The target was filamentous hemagglutinin from Pseudomonas sp. GL93, possibly a single domain of it: MFSEEGSENAALYPKLKEQLILENLKNLASQDPRLATAVNGSGTNNPNFSIGQGTSTESDQLGKTWVGDGAKKTGDGLGLISADGTRVYRPPMSKDSPFAPTGVQANFERYNINPTTGQRIKVSNGHLNIKD

The starting design was a 93-residue minibinder: QLNLFRPDMSLEEVVRHGKRFEVEMAPYLVEKVERRREARRRRRRRRRRDDDDDDDDDDDDDDDDDLEDELYQEAYLFRQIIRKAFQKWLEAQ

Predicted starting complex, target first:
């Protein structure tokens, strides 16, 4: 059983967490227009959209910025996931898709996580077209 | 905006309050992570792909995060909250 202060802290933590996440997103959006676009999302129920174009090197630099300090590799070892679990960078890979005009894309994904169930909902999936 | 540390706290009070926050929240964070994992196990979800979603998600939603990884994620976020709150307190001095 929490102490009276422990109960107040337990109620405070979700609000502080929400504030931190929002501040981190604002900081990301200020650093590059393509990241700002990935933060903002598609504006529709379809999270998939283009955030622009860049080189493979620019993509990896943006990807490291996107996931931030304390990032870990995804379970398959191919991408990076932010320390808070809400942002994923997938490095450039070949895409056979009419939505990939350069044939190669990297992904900048953002998730909302239900704090009770742990369900992850992809709310933004920014595709960076790669042209070296 | 919510602040963990009031601007009128002394450094000693900030350190004491931050340590108490860490100690009191640790079991809550563990319990919260365990509840989320139990809820996921009870709820069966299948990953689906279609042509509108060209995201070949190589992060397995149900199986990639073991308990240790989720605890790491929550603990890291928790420490960032404290660090950012301390920075804001420093700026107000």
């Amino acid at each position: 059983m929490f102490s009276e202060e422990g109960s107040e802290n337990a109620a405070l933590y979700p609000k502080l967490k929400e504030q931190l996440i929002l501040e981190n997103l604002k900081n990301l959006a200020s650093q590059d227009p393509r990241l700002a676009t990935a933060v903002n999302g598609s504006g529709t129920n379809n999270p998939n959209f283009s955030i622009g174009q860049g080189t493979s090197t620019e993509s990896d630099q943006l990807g490291k910025t996107w996931v931030g300090d304390g990032a870990k590799k995804t379970g398959d070892g191919l991408g990076l996931i932010s320390a808070d679990g809400t942002r994923v960078y997938r490095p450039p890979m070949s895409k056979d898709s009419p939505f990939a005009p350069t044939g190669v894309q990297a992904n900048f994904e953002r998730y909302n996580i239900n704090p009770t169930t742990g369900q992850r909902i992809k709310v933004s999936n920014g595709h960076l077209n790669i042209k070296d | 905006q919510l602040n963990l540390f009031r601007p009128d706290m002394s450094l000693e009070e900030v350190v004491r309050h931050g340590k108490r926050f860490e100690v009191e929240m640790a079991p809550y964070l563990v319990e919260k992570v365990e509840r989320r994992r139990e809820a996921r196990r009870r709820r069966r979800r299948r990953r689906r792909r279609d042509d509108d979603d060209d995201d070949d998600d190589d992060d397995d939603d149900d199986d990639d995060d073991d308990l240790e990884d989720e605890l790491y994620q929550e603990a890291y976020l928790f420490r960032q909250i404290i660090r950012k709150a301390f920075q804001k307190w420093l700026e107000a001095q």

The site centred on a helical stretch of the target, from E5 to E23, with neighbouring loops at D69–D84 and P115–T117. The binder approached it with two helices joined by a long, aspartate-rich loop. Its F21, M25, Y28 and L29, in the first helix, lay against the target's N9, A10 and Y13, while its L77, F78 and I81, in the second, covered the target's Y13, L16, K17 and L20. All structures and outcomes described here were predicted by a model, and none was measured. Swaps always refer to the binder, and each round was compared with the working design, the best found up to that point.

Round 1 tried L2→F/E74→V, which gave a poorer predicted binder. The binder's L2 had rested on the target's L12 and K15, and its E74 had formed a hydrogen bond to the target's Y13 and a salt bridge to K17. Valine can make neither polar interaction, a plausible cost, but the variant could not be placed reliably and either swap may have been responsible.

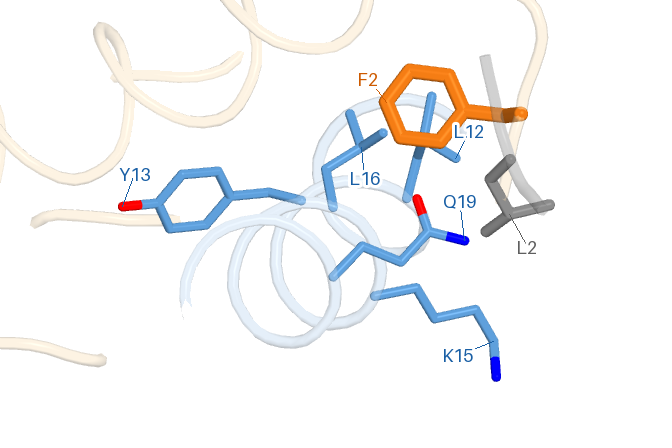
L2→F is laid onto the earlier pose near the target's L12, K15 and L16, with the old side chain gray, the new one orange and target residues blue. Throughout, dashed lines are the polar contacts of just the one model drawn; the description keeps to bonds found in a majority of the models.

In round 2, Q1→F/R40→F left the ranking essentially unchanged. The new F1 lay against the target's Q19 and E23, while position 40 remained at the fringe of the target's T117. The binder's L2 lost contact with the target's L12, so the added packing may have been offset. Neither swap was kept.

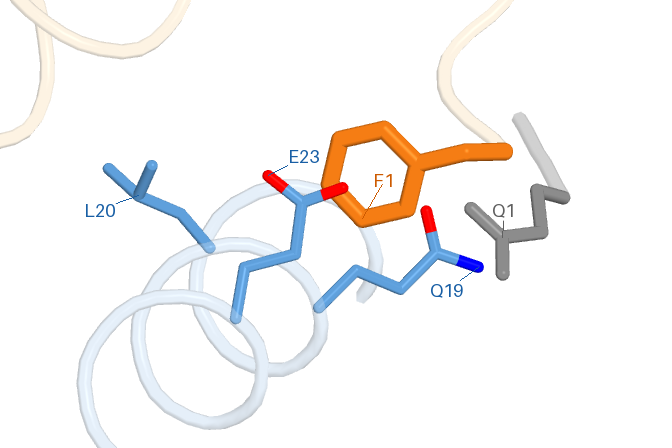
Q1→F is shown with the target's Q19, L20 and E23.

Round 3 introduced P27→I/K32→E, and the variant ranked about level with the working design. Position 27 lost its faint contact with the target's F2, and position 32 only grazed the target's P115 with either charge. Both seemed too peripheral in this pose to matter, and the pair was dropped.

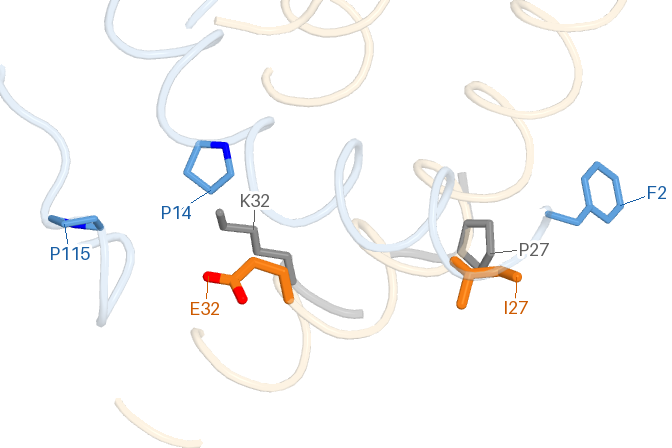
P27→I and K32→E are shown with the target's F2, P14 and P115.

The swaps of round 4, E24→P/R43→S, were expected to reduce affinity. The binder's E24 had hydrogen-bonded to the target's N9, despite lying near the like-charged E5, whereas its R43 had hardly reached the target's Q119. Proline removes that hydrogen-bonding group and tends to disrupt a helix, making it the likelier cause, although there was no dependable pose to confirm this.

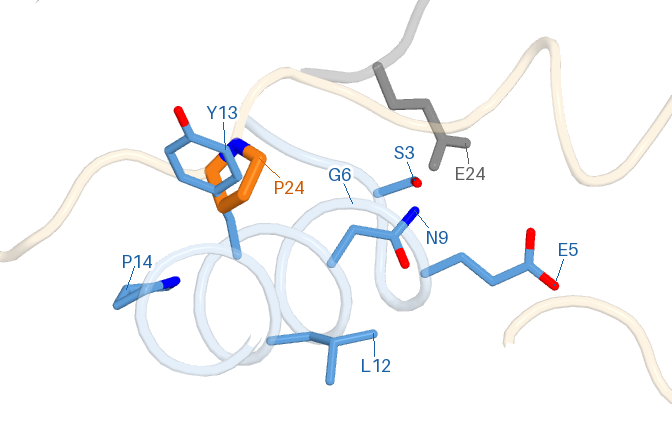
E24→P is laid onto the earlier pose near the target's E5, G6 and N9.

With D53→Y/I81→Y, round 5 ranked far lower. The binder's D53 had only brushed the target's N48, but its I81 had nestled among the target's Y13, L16, K17 and L20. A large ring with a polar hydroxyl may not have fitted that space. This remained an inference, since two residues changed and the binding mode became uncertain.

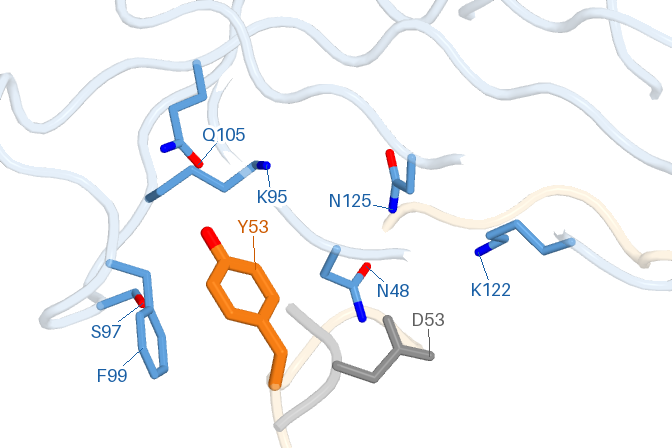
D53→Y is laid onto the earlier pose near the target's N48, K95 and S97.

Round 6 tested Q1→P/R36→H and produced a better predicted binder. Position 1 stayed marginal. The binder's R36 had packed on the target's T117 and G118 but carried a positive charge close to K17. Histidine, shorter and mostly neutral, made no lasting contact and may have relieved that repulsion. The pose also shifted, bringing the binder's F21 and Y28 onto the target's Y13. Both swaps entered the working design.

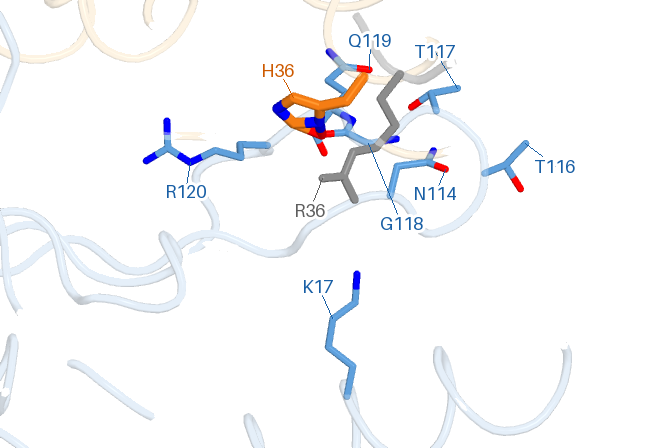
R36→H is shown with the target's K17, T117 and G118.

In round 7, A39→S made no real difference to the ranking. Alanine and serine alike only skimmed the target's T117, so the added hydroxyl apparently found no useful partner. Alanine stayed.

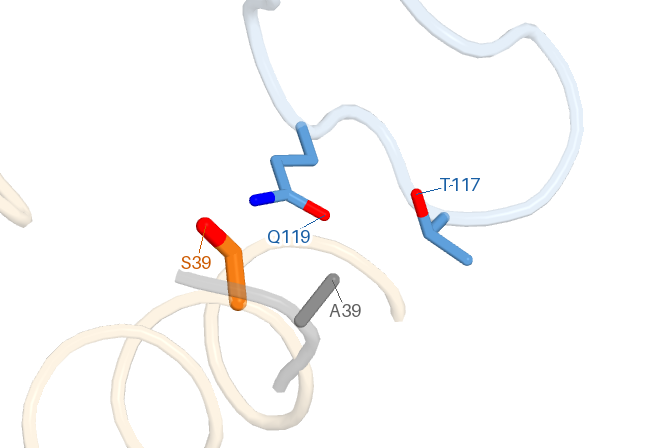
A39→S is shown with the target's T117 and Q119.

Round 8 combined F21→N/E24→K, yielding a far poorer predicted binder. The binder's F21 had covered the target's N9, Y13 and L16, and its E24 had touched G6 and hydrogen-bonded to N9. Losing an aromatic surface while reversing a nearby charge probably undermined the grip on this helix. No trustworthy pose emerged, and the two effects could not be separated.

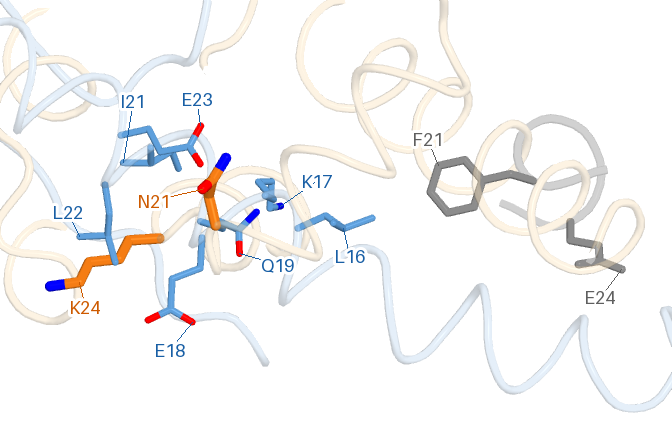
F21→N and E24→K are laid onto the earlier pose, with target residues including L16, K17 and Q19.

For D60→L, in round 9, predicted binding was about the same. The aspartate had sat near the target's like-charged D76. In a shifted pose, leucine packed on the target's I81, Y111 and R120 and made a backbone hydrogen bond to Y111, while the binder's H36 reached the target's P115 and T117. However, the salt bridge from the binder's D57 to the target's K122 disappeared, along with other contacts. Gains and losses may have cancelled, and the swap was not retained.

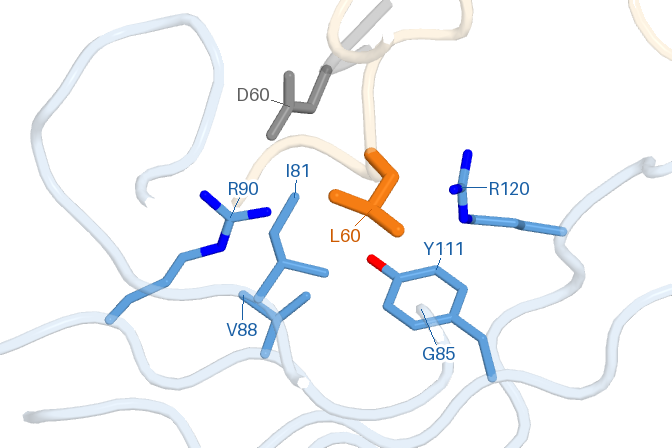
D60→L is shown with the target's I81, Y111 and R120, with the old binder laid onto the new pose.

Round 10 made the single swap F78→W, which ranked lower. The binder's F78 had packed against the target's Y13, and with tryptophan the complex could no longer be modelled with confidence. The larger ring system probably crowded the tyrosine, suggesting limited room at this position.

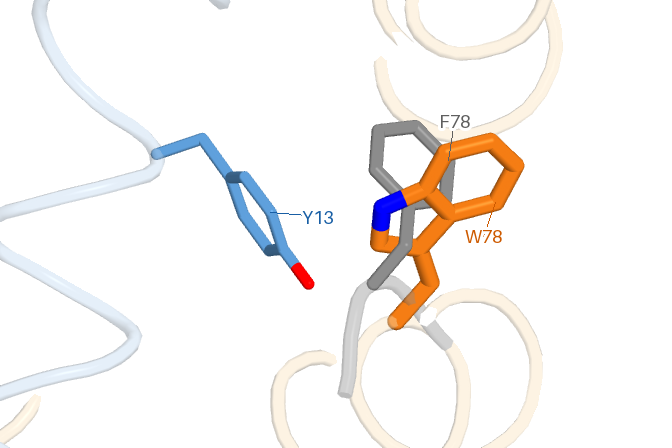
F78→W is shown with the target's Y13.

In round 11, R43→K/D57→Y was expected to reduce affinity. Position 43 lost its slight contact with the target's Q119, and position 57 exchanged its salt bridge to the target's K122 for packing on M93 and K95. The pose moved, separating the binder's F21 from the target's Y13 and its L2 from K15 and Q19. The new loop contacts apparently did not repay these losses.

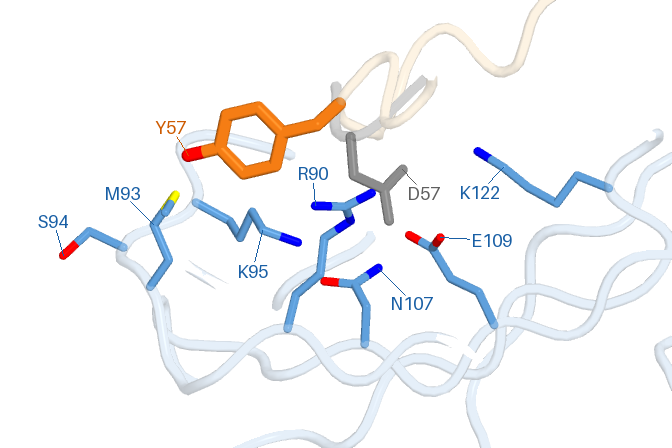
D57→Y is shown with the target's M93, K95 and K122.

The pair R35→Y/E74→R ranked far lower in round 12. The binder's R35 had hydrogen-bonded to the backbone of the target's T116, and its E74 had engaged the target's Y13 and K17. Arginine at 74 would put a positive charge beside that lysine, turning attraction into repulsion. Without a credible pose, however, a contribution from Y35 could not be excluded.

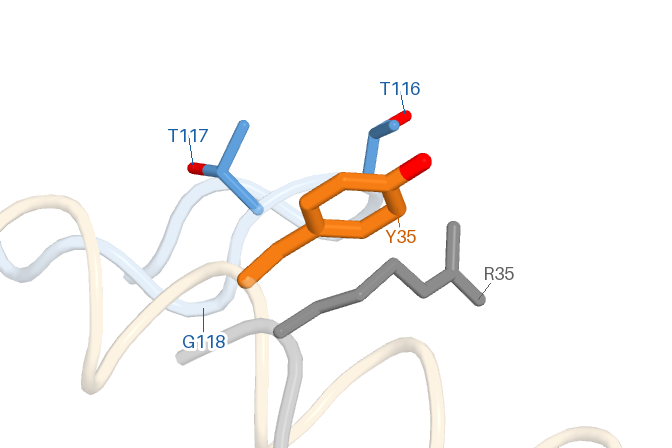
R35→Y is laid onto the earlier pose near the target's T116, T117 and G118.

Round 13 tested Y28→L alone, and it was a far better predicted binder. The tyrosine had pressed on the target's Y13 and P14, whereas leucine scarcely touched A10. The binder settled into a new pose, with its H36 hydrogen-bonded to the backbone of the target's P115 and packed on T117. Those contacts had also appeared in round 9 without benefit, so they were unlikely to be the whole explanation. The bulky ring may have kept the helices from seating well. Leucine was carried forward.

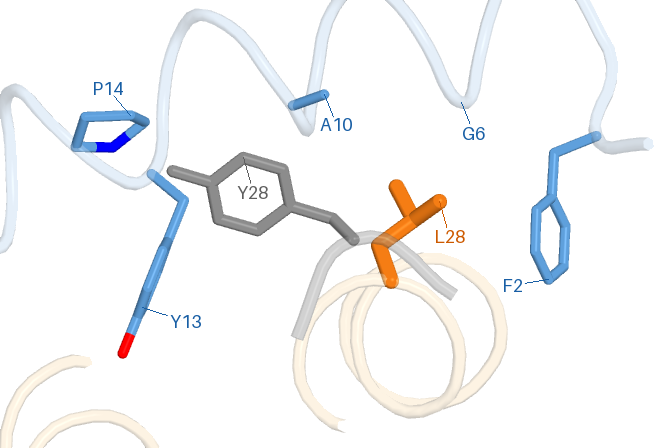
Y28→L is shown with the target's A10, Y13 and P14.

Round 14 brought D65→L/Y72→E, a combination expected to enhance affinity. The binder's D65 had lacked a stable partner, but leucine packed on the target's K72 and I81. The binder's Y72 had contacted the target's G70, K72 and A83, and glutamate traded the outer contacts for a salt bridge to that lysine. As the pose adjusted, the binder's D62 formed a backbone hydrogen bond with the target's D76. Nonpolar packing and charge pairing could both have helped, and both swaps were adopted.

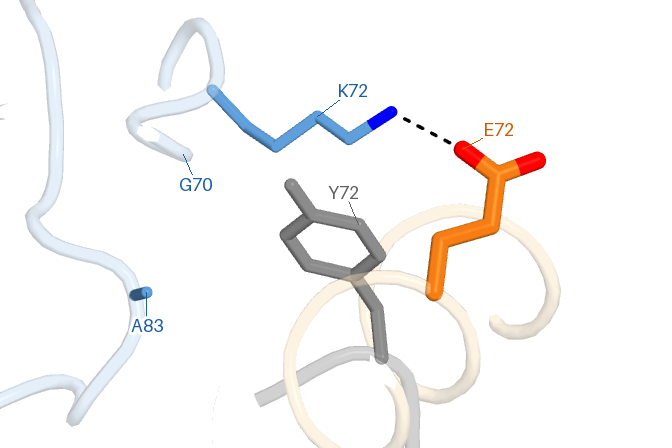
Y72→E is shown with the target's G70, K72 and A83.

In round 15, F21→S/I81→L gave a poorer predicted binder. Serine hydrogen-bonded to the target's N9 but gave up the phenylalanine's packing on N9 and Y13, and the binder's E24 lost its own bond to N9. Leucine at 81 kept the target's Y13 and L16 while exchanging K17 for L20. The missing ring seemed the larger change, though it was not tested alone.

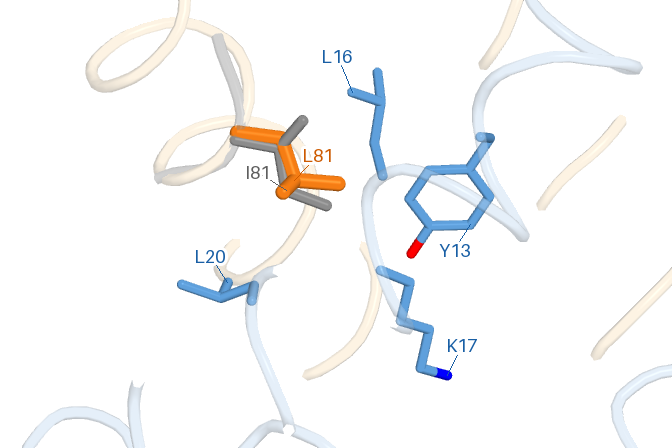
I81→L is shown with the target's Y13, L16, K17 and L20.

Round 16 tried L29→R/L77→M, with no appreciable change in rank. Arginine still lay on the target's Y13, presumably through its aliphatic stem. Methionine kept contact with the target's D84 and replaced K17 with L20 and A83. These substitutions seemed tolerated, but the working design kept its leucines.

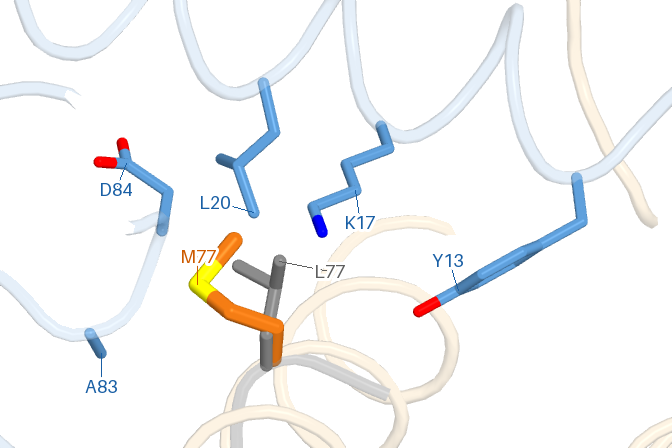
L77→M is shown with the target's K17, L20, A83 and D84.

The variant of round 17, F21→M/R43→V, ranked lower. Methionine reached the target's N9 but not Y13, and the binder's E24 again lost its hydrogen bond to N9. Valine lost the packing that the binder's R43 had by then made on the target's Q119. Either loss could have mattered, but the result suggested that hydrophobicity alone did not replace the ring at 21.

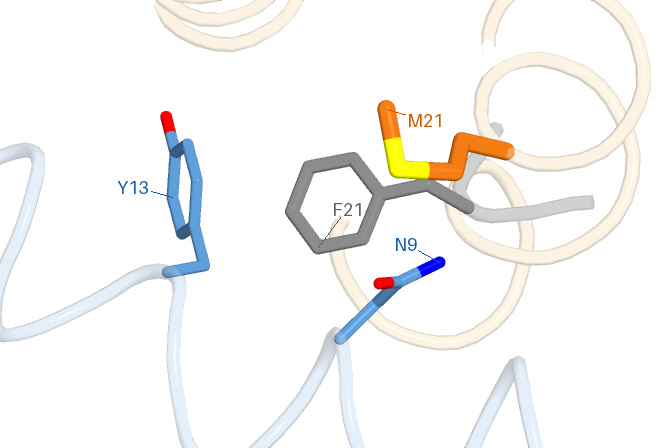
F21→M is shown with the target's N9 and Y13.

In round 18, D62→G/F78→L was expected to enhance affinity. The binder's D62 had bonded to the backbone of the target's D76 at the price of bringing like charges together. Glycine removed that conflict and made backbone hydrogen bonds with the target's G75 as well as D76. Leucine at 78 preserved the packing on the target's Y13 with less bulk, consistent with the crowding inferred for tryptophan. Their shares of the gain were unknown, and both were kept.

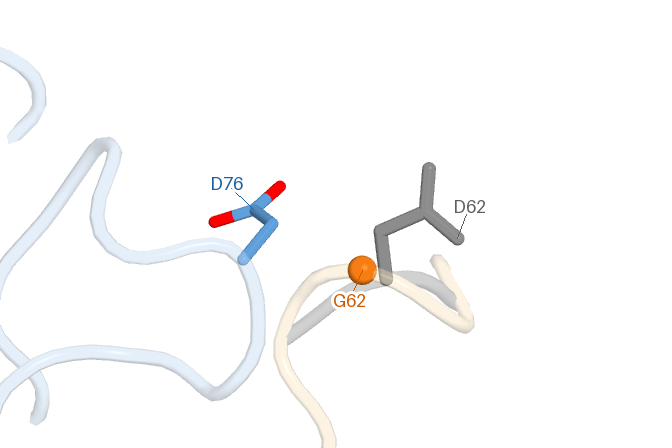
D62→G is shown with the target's D76.

Round 19 tested E74→I/K88→E, and the result was a poorer predicted binder. The binder's E74 by then made only glancing contact with the target's Y13, and isoleucine made no consistent contact. At 88, a salt bridge to the target's E23 became a like-charge pairing, the more evident liability. The binder's L2 also came away from the target's L12, K15 and Q19. The pair was rejected.

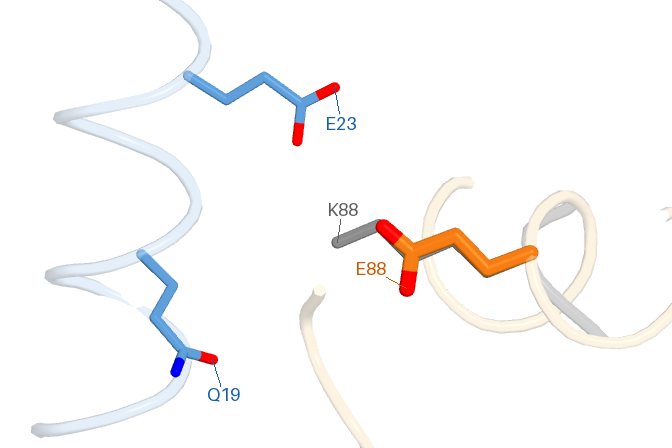
K88→E is shown with the target's Q19 and E23.

The best design overall was that of round 18, carrying Q1→P/Y28→L/R36→H/D62→G/D65→L/Y72→E/F78→L. It ranked far higher than the start, and its interface was predicted with confidence.

Its sequence was: PLNLFRPDMSLEEVVRHGKRFEVEMAPLLVEKVERHREARRRRRRRRRRDDDDDDDDDDDDGDDLDLEDELEQEAYLLRQIIRKAFQKWLEAQ

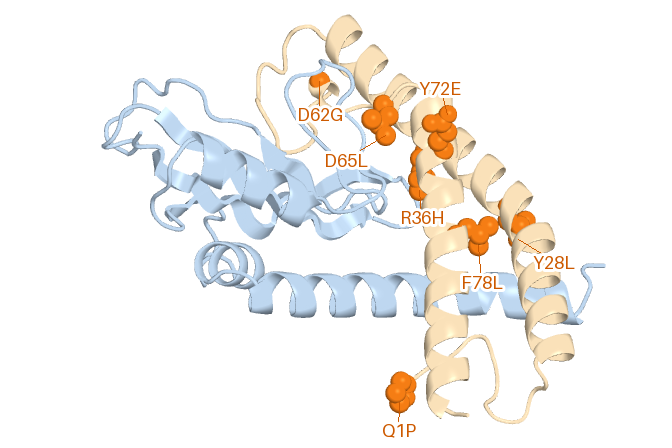
The whole final complex is shown with the target pale blue, the binder pale orange and the side chains that differ from the start as orange spheres.

The predictions favored a snug nonpolar surface around the target's Y13, supplied by the binder's F21, M25, L29, L78 and I81, with its L2 and L4 covering the target's L12 and L16. Phenylalanine appeared best at 21, although every replacement came with a second swap. Elsewhere, moderate size was preferred. The clearest evidence came from single swaps, in which leucine ranked far above tyrosine at 28 and tryptophan ranked below phenylalanine at 78.

Around this core, the favored design matched the target's polar groups. The binder's R20 and K88 paired with the target's E5 and E23, its E24 bonded to N9, its D69 and E72 met the target's K72, and its D63 met R90 and R120. Glycine at 62 allowed backbone pairing with the target's G75 and D76, leucine at 65 covered the target's T74 and I81, and histidine at 36 bonded to the backbone of P115 and T116. Mostly on the evidence of paired swaps, the predictions argued against proline at 24, tyrosine at 81, replacing the glutamate at 74, and acidic side chains facing the target's E23 or D76. Extra contacts at the margins did not by themselves improve predicted binding.